Engineer: The target is TsaB, a tRNA threonylcarbamoyladenosine biosynthesis protein from Pseudomonadota.

Target sequence: MNLLAFETSSQQGSVAIQVDGKVTEKFMRSSKQQTRDLLPLTKTLLTEAKIKLTDLDGITFGRGPGSFTGLRIAAAVAQGLSLASELPLFPVSSLAAIAQGAWRSNQIINALVCVDAYMGEVFWGRFCIQDGLAHATSEECLGSPETVSSASLDTWSAVGNGFLSYELVLEKLVLNAESKHADAYPYARDLLPQAMADLAEGLGQYPEAATPVYLRSESAWKR

Starting minibinder: MEDKEFLKQLLKVFKQMKDHLPDLWVAKKNPDIPEEEREEYRKESRKIIEKLEKQIEKEIKKEEE

Folding the sequences together gives this model.
Amino acid sequence: MNLLAFETSSQQGSVAIQVDGKVTEKFMRSSKQQTRDLLPLTKTLLTEAKIKLTDLDGITFGRGPGSFTGLRIAAAVAQGLSLASELPLFPVSSLAAIAQGAWRSNQIINALVCVDAYMGEVFWGRFCIQDGLAHATSEECLGSPETVSSASLDTWSAVGNGFLSYELVLEKLVLNAESKHADAYPYARDLLPQAMADLAEGLGQYPEAATPVYLRSESAWKR
Amino acid sequence: MEDKEFLKQLLKVFKQMKDHLPDLWVAKKNPDIPEEEREEYRKESRKIIEKLEKQIEKEIKKEEE
Repeated sequence: MNLLAFETSSQQGSVAIQVDGKVTEKFMRSSKQQTRDLLPLTKTLLTEAKIKLTDLDGITFGRGPGSFTGLRIAAAVAQGLSLASELPLFPVSSLAAIAQGAWRSNQIINALVCVDAYMGEVFWGRFCIQDGLAHATSEECLGSPETVSSASLDTWSAVGNGFLSYELVLEKLVLNAESKHADAYPYARDLLPQAMADLAEGLGQYPEAATPVYLRSESAWKR
Repeated sequence: MEDKEFLKQLLKVFKQMKDHLPDLWVAKKNPDIPEEEREEYRKESRKIIEKLEKQIEKEIKKEEE
């Protein structure tokens, strides 16, 4: 099974491909260059893997939460490619991708994921690895860093750049963590485990259903 | 993007998306949201799609070299 992956919800945007179990990944130069870099990086990955776009079984993308502009770029490219090639879409939580990456890199089973959402807030959630996949054990949240809680996690690690951006506010909470990984970002390669599971179950979506998740509702923005 | 013809098809798709997909994103998320907020979302989404169209045009030009 062959998947193309886009993750543009953070400043560490990337594109990845999985072909016959082999994962390769390339990073965008900056969050400001995502519209310029995303398609050329895709072409490079396909060329290096010696496959055509039509040899893919689907496209996964980080559906957020995260950067408004970044999420729309990934969704637009994924949906455009889907419409042009009839490939199914596999949207994956960007917070789940961070937890998945922490499992891949450091074997972290229980992650309290916290991402700087700017404007004095964080995106956050609690994740547990089950059968190699990151599962949310609570709803994904947007709120002030003071609201971040490990309540449902037993032994856990602090993961994501929210623990750097709000280090002083989160200091006491982090004292209870097994470890701290503030340089963890959502990467395109870490979308692939969930997307492969969804592909195997026939859970592909087409553009009308595969929309980004913002968490800052338009109603909240009005107030 | 294996060849120029696929990129031309992709450009055609993005031109069609510019007017339709932003509306779909707004309507599916928050159908009760005031129209002035929906229009800002549509406008921003159209700008993103237009930037992608321009990048696809640049990729088509590169394929000729």

Analyst: All structures and changes in binding here are computed predictions, not measurements.

Engineer: The first round is p.Tyr41Asn, in the binder's second helix, where tyrosine lies against target Arg72, Tyr214 and Glu218. What happens?

Analyst: Predicted binding is essentially unchanged, so the baseline stays. Asparagine only grazes target Phe68, Arg72 and Glu218, which suggests the tyrosine contributes little overall despite its contacts.

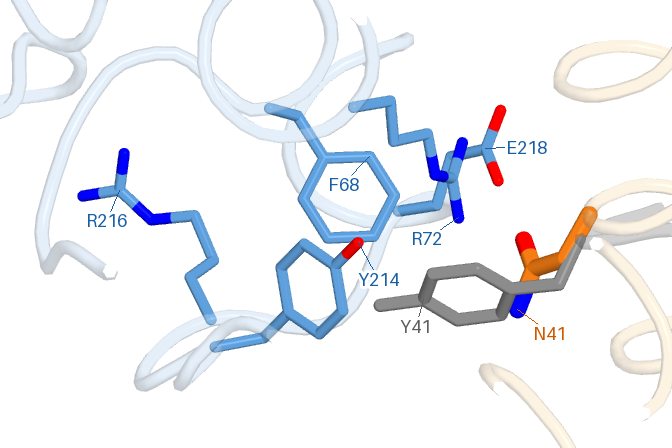
Binder p.Tyr41Asn near target Phe68, Arg72 and Tyr214, with the old side chain gray, the new one orange and target residues blue. These views use one predicted model apiece and draw its polar contacts as dashes; the text follows the consensus of the predictions, so the two can differ.

Engineer: And p.Tyr41Lys, replacing the same ring beside target Arg72?

Analyst: That is predicted to impair binding severely, and it is dropped. No reliable bound structure emerges. Since neutral asparagine is tolerated, the trouble may be a positive charge next to the target's arginine.

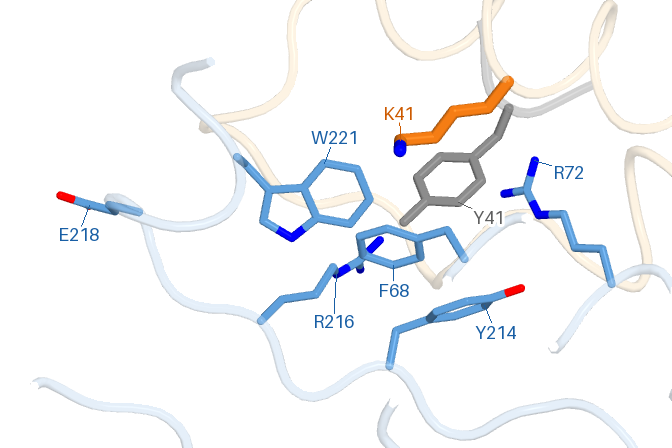
Binder p.Tyr41Lys with target Phe68, Arg72, Tyr214 and Glu218.

Engineer: Further along that helix, Leu52 touches target Thr35 and Val77. What does p.Leu52Phe do?

Analyst: Predicted binding is stronger, and this becomes the baseline. Phenylalanine keeps those neighbours and also reaches target Leu39, Ile73 and Ala76, probably filling a hydrophobic hollow more completely. Binder Gln55 gains a hydrogen bond to the target's Thr35 backbone, though binder Leu10 and Ile48 lose some packing.

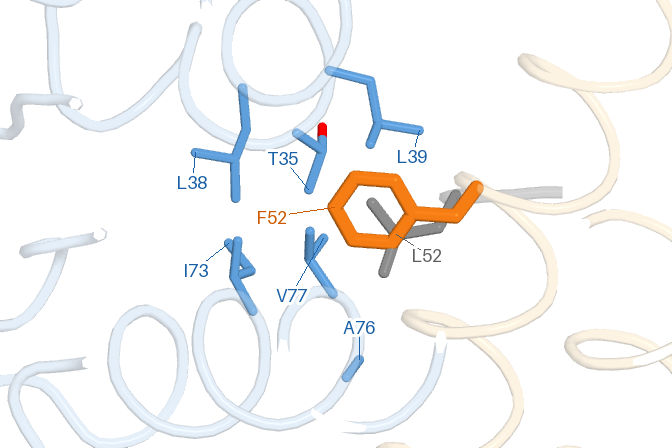
Binder p.Leu52Phe among target Thr35, Leu39, Ile73, Ala76 and Val77.

Engineer: Next is p.Phe14Trp + p.Lys28Leu, in the first helix. Phe14 rests on target Gly80, while Lys28 touches target Thr211 and hydrogen-bonds to the Glu208 backbone. How does the pair fare?

Analyst: Predicted binding is far weaker, so neither is kept. The complex has no dependable arrangement. Tryptophan may be too bulky, and leucine cannot make lysine's hydrogen bond, but this round cannot separate the two.

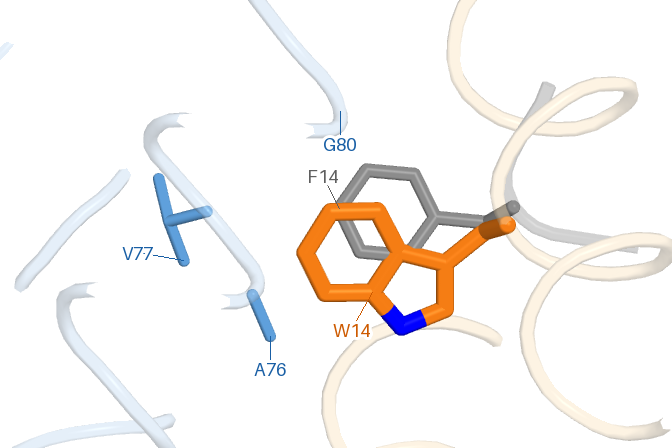
Binder p.Phe14Trp beside target Ala76, Val77 and Gly80.

Engineer: What about p.Phe14Leu alone, over that same target glycine?

Analyst: It too is predicted to impair binding greatly and is discarded. Again the binder's placement is uncertain. Glycine has no side chain, so it leaves a shallow surface that phenylalanine's flat ring may fit particularly well. Hydrophobicity alone appears insufficient.

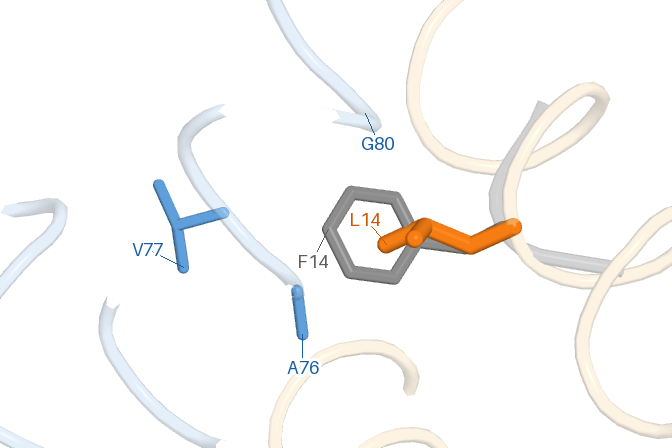
Binder p.Phe14Leu beside target Ala76, Val77 and Gly80.

Engineer: In the current baseline, Tyr41 contacts target Phe68, Arg72 and Glu218 and hydrogen-bonds to Tyr214. How about p.Tyr41Phe?

Analyst: The mutation is predicted to improve binding and is carried forward. The ring lies against target Arg72, Tyr214 and Trp221, and the residue's backbone hydrogen-bonds to Arg72. Perhaps tyrosine's hydroxyl offsets the benefit of its ring here, which would also explain why asparagine does about as well as tyrosine.

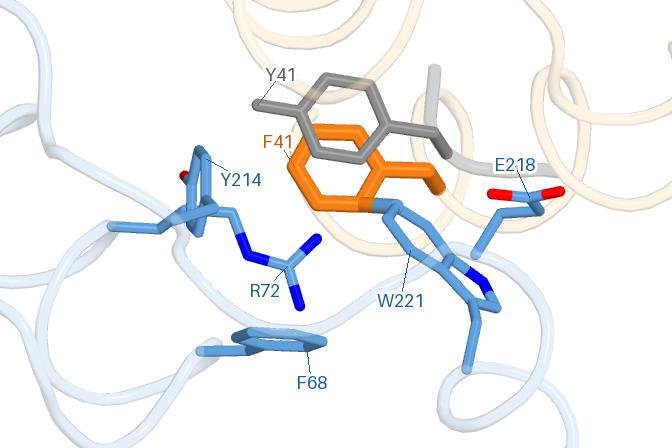
Binder p.Tyr41Phe with target Arg72, Tyr214, Glu218 and Trp221.

Engineer: Then comes p.Ile33Leu + p.Phe41Tyr. Ile33, in the binder's connecting loop, just brushes target Glu218, and Phe41 has the contacts you describe. What is the result?

Analyst: Predicted binding is weaker, and the baseline holds. Leucine is as marginal as isoleucine. Tyrosine regains its hydrogen bond to target Tyr214 and touches Glu218 instead of Trp221. The previous round points to the returning hydroxyl, although the loop mutation may contribute.

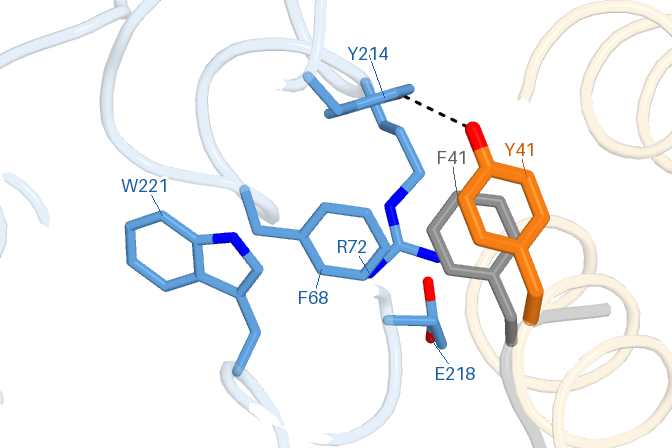
Binder p.Phe41Tyr with target Arg72, Tyr214, Glu218 and Trp221.

Engineer: Consider p.Phe6Ala + p.Glu37Leu. Phe6, early in the first helix, sits against target Leu53, Ala84 and Ser85. Glu37, in the second, touches target Lys222. What follows?

Analyst: Together they are predicted to impair binding sharply, so both are left behind. Alanine makes no lasting contact, while leucine meets target Trp221. Binder Gln55 also loses its hydrogen bond, and new contacts elsewhere do not compensate. Losing the ring is a plausible cause, but neither mutation is isolated.

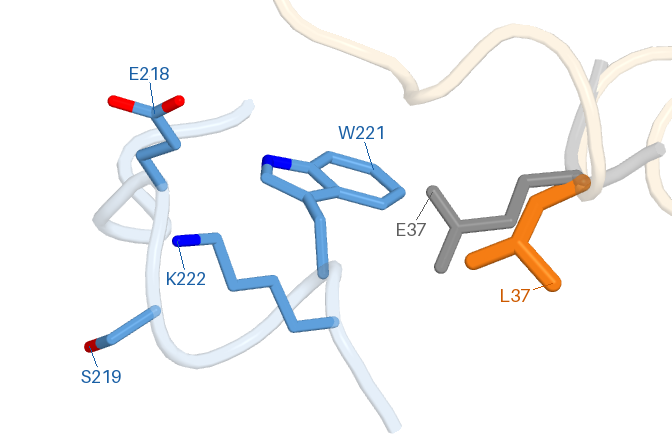
Binder p.Glu37Leu near target Glu218, Trp221 and Lys222.

Engineer: And p.Phe6Asn by itself, at that patch around target Leu53 and Ala84?

Analyst: Predicted binding is much weaker, and Phe6 stays. Like alanine, asparagine fails to engage the target consistently. Even with a new salt bridge from binder Glu63 to target Lys43, this end of the interface seems to need a large hydrophobic side chain.

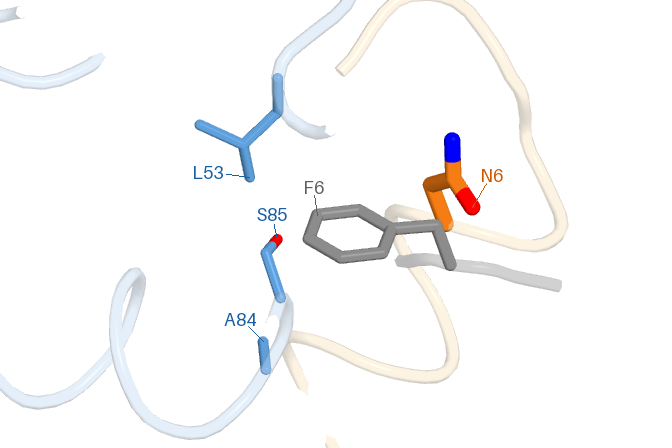
Binder p.Phe6Asn facing target Leu53, Ala84 and Ser85.

Engineer: His20, in the first helix, has no consistent contact with the target. Does p.His20Trp change anything?

Analyst: It is predicted to improve binding and joins the baseline. Tryptophan reaches target Leu83 and Glu208, so its larger ring probably extends the buried surface. Binder Pro34 and Glu37 also gain contact with target Trp221, while binder Met17 loses target Ala76.

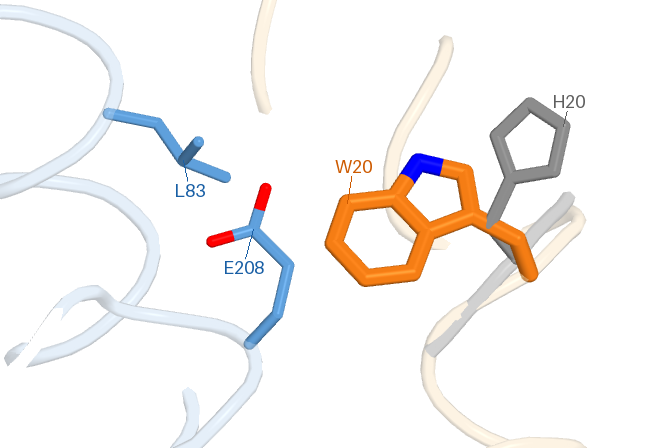
Binder p.His20Trp with target Leu83 and Glu208.

Engineer: In the same helix, Leu10 nestles against target Leu81 and Ala84. What comes of p.Leu10Asp?

Analyst: Predicted binding becomes far weaker, so leucine remains. No trustworthy complex is obtained. Burying a charged carboxylate against nonpolar residues is likely costly, because it gives up water without gaining a partner.

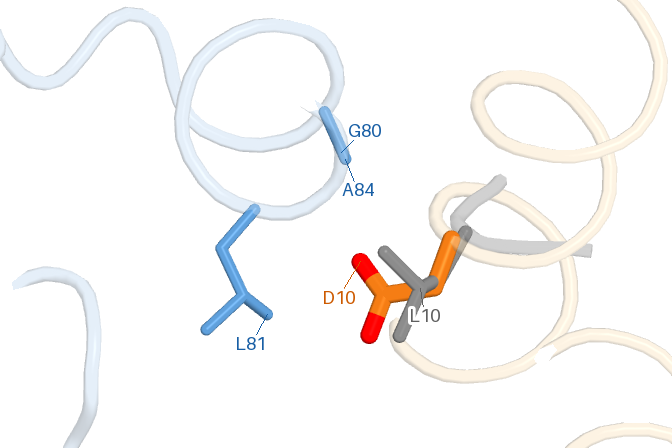
Binder p.Leu10Asp, laid onto the baseline's pose, beside target Gly80, Leu81 and Ala84.

Engineer: Now take p.Leu21Ile + p.Pro34Asn. Leu21, in the first helix, touches target Gln79, and the loop's Pro34 touches target Trp221. Where does that lead?

Analyst: Predicted binding stays about level, and neither is adopted. Isoleucine hardly reaches Gln79 and asparagine has no stable partner, while small gains and losses appear elsewhere. Both original contacts may be dispensable, unless opposing effects cancel.

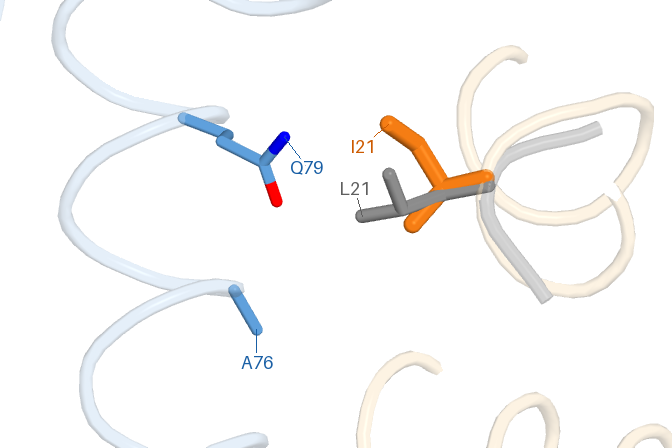
Binder p.Leu21Ile near target Ala76 and Gln79.

Engineer: The loop's Ile33 now only skims target Ser217. What about p.Ile33Tyr?

Analyst: There is no clear change in predicted binding, so isoleucine stays. Yet tyrosine hydrogen-bonds to the backbone of target Arg216, Ser217 and Glu218, and leans on the latter two and Trp221. These added contacts do not explain the flat result.

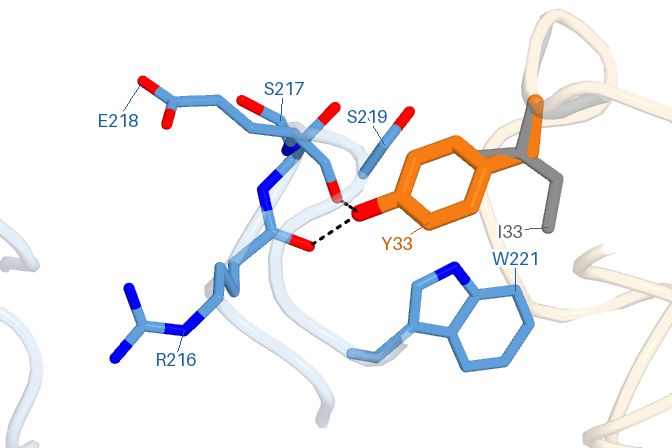
Binder p.Ile33Tyr with target Arg216, Ser217, Glu218 and Trp221.

Engineer: Glu44, in the second helix, forms a salt bridge with target Arg72. How does p.Glu44Val compare?

Analyst: It is predicted to impair binding and is set aside. Valine scarcely reaches the arginine, and binder Asn30 loses target Ser217. The missing charge pair is the likely reason, though valine also suits helices less well.

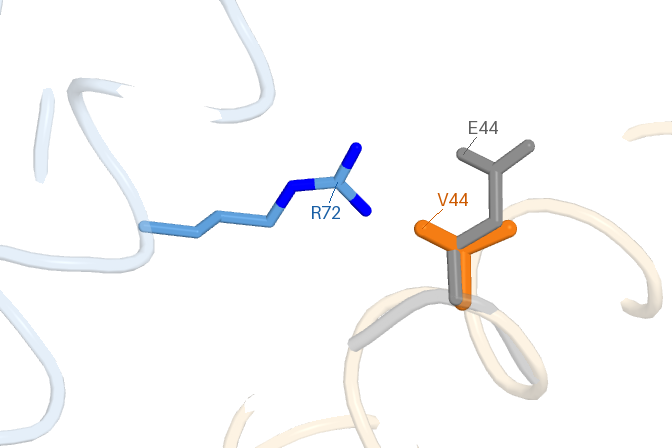
Binder p.Glu44Val beside target Arg72.

Engineer: What of p.Lys29Met + p.Asn30Val? Lys29 ends the first helix against target Tyr214, and Asn30 begins the loop against target Ser217.

Analyst: Predicted binding is stronger, and both enter the baseline. Methionine settles among target Phe68, Leu71, Arg72 and Pro212. Valine and binder Phe41 also meet Phe68, although binder Leu21, Leu24 and Glu37 each shed a contact. A hydrophobic cluster seems to form, and removing a positive charge near Arg72 may help, but the credit belongs to the pair.

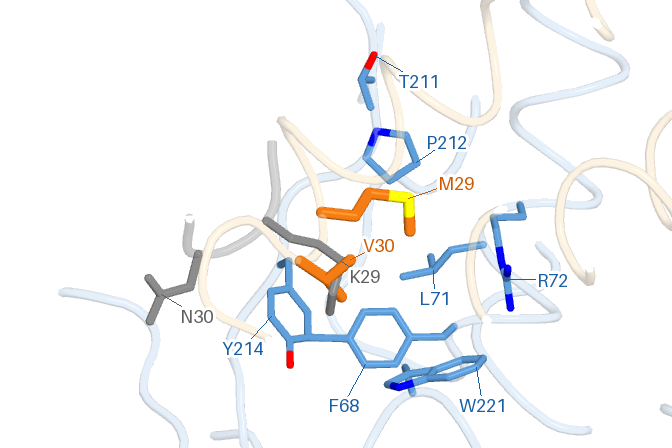
Binder p.Lys29Met + p.Asn30Val with target Phe68, Leu71, Arg72 and Pro212.

Engineer: Which design is best overall?

Analyst: This latest baseline, carrying p.His20Trp + p.Lys29Met + p.Asn30Val + p.Tyr41Phe + p.Leu52Phe. Its predicted binding is far stronger than the starting design's, and its interface is modelled with confidence.

Final sequence: MEDKEFLKQLLKVFKQMKDWLPDLWVAKMVPDIPEEEREEFRKESRKIIEKFEKQIEKEIKKEEE

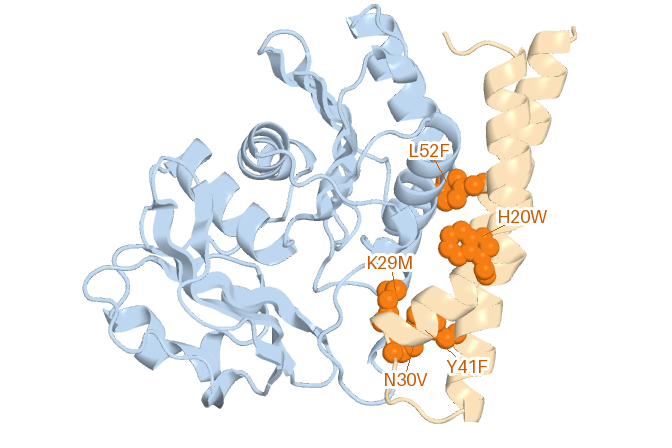
The final complex, with the target pale blue, the binder pale orange and side chains that differ from the start as orange spheres.

Engineer: So what does this target want from a binder?

Analyst: The predictions favor well-fitted hydrophobic side chains along the target helix that runs through Arg72, Gly80 and Ala84. On the binder, that means Phe6 by target Leu53 and Ala84, Leu10 against Leu81, Phe14 over Gly80, Trp20 on Leu83, and Phe52 between Leu39, Ile73 and Val77. Binder Trp25 also packs there and hydrogen-bonds to target Gln79, though no round tests it.

Around target Phe68 and Arg72, they favor binder Phe41 and the Met29 and Val30 pair. Binder Glu44 is preferred over valine, although its salt bridge is not seen in the final model, where binder Ser45 hydrogen-bonds to Arg72.

The predictions argue against small or polar residues at binder position 6, aspartate at 10, leucine at 14 and lysine at 41. Tryptophan at 14 is suspect but appears only in a pair. Extra hydrogen bonds from position 33 bring no evident predicted gain, so fitting the nonpolar patches looks more useful than simply adding contacts.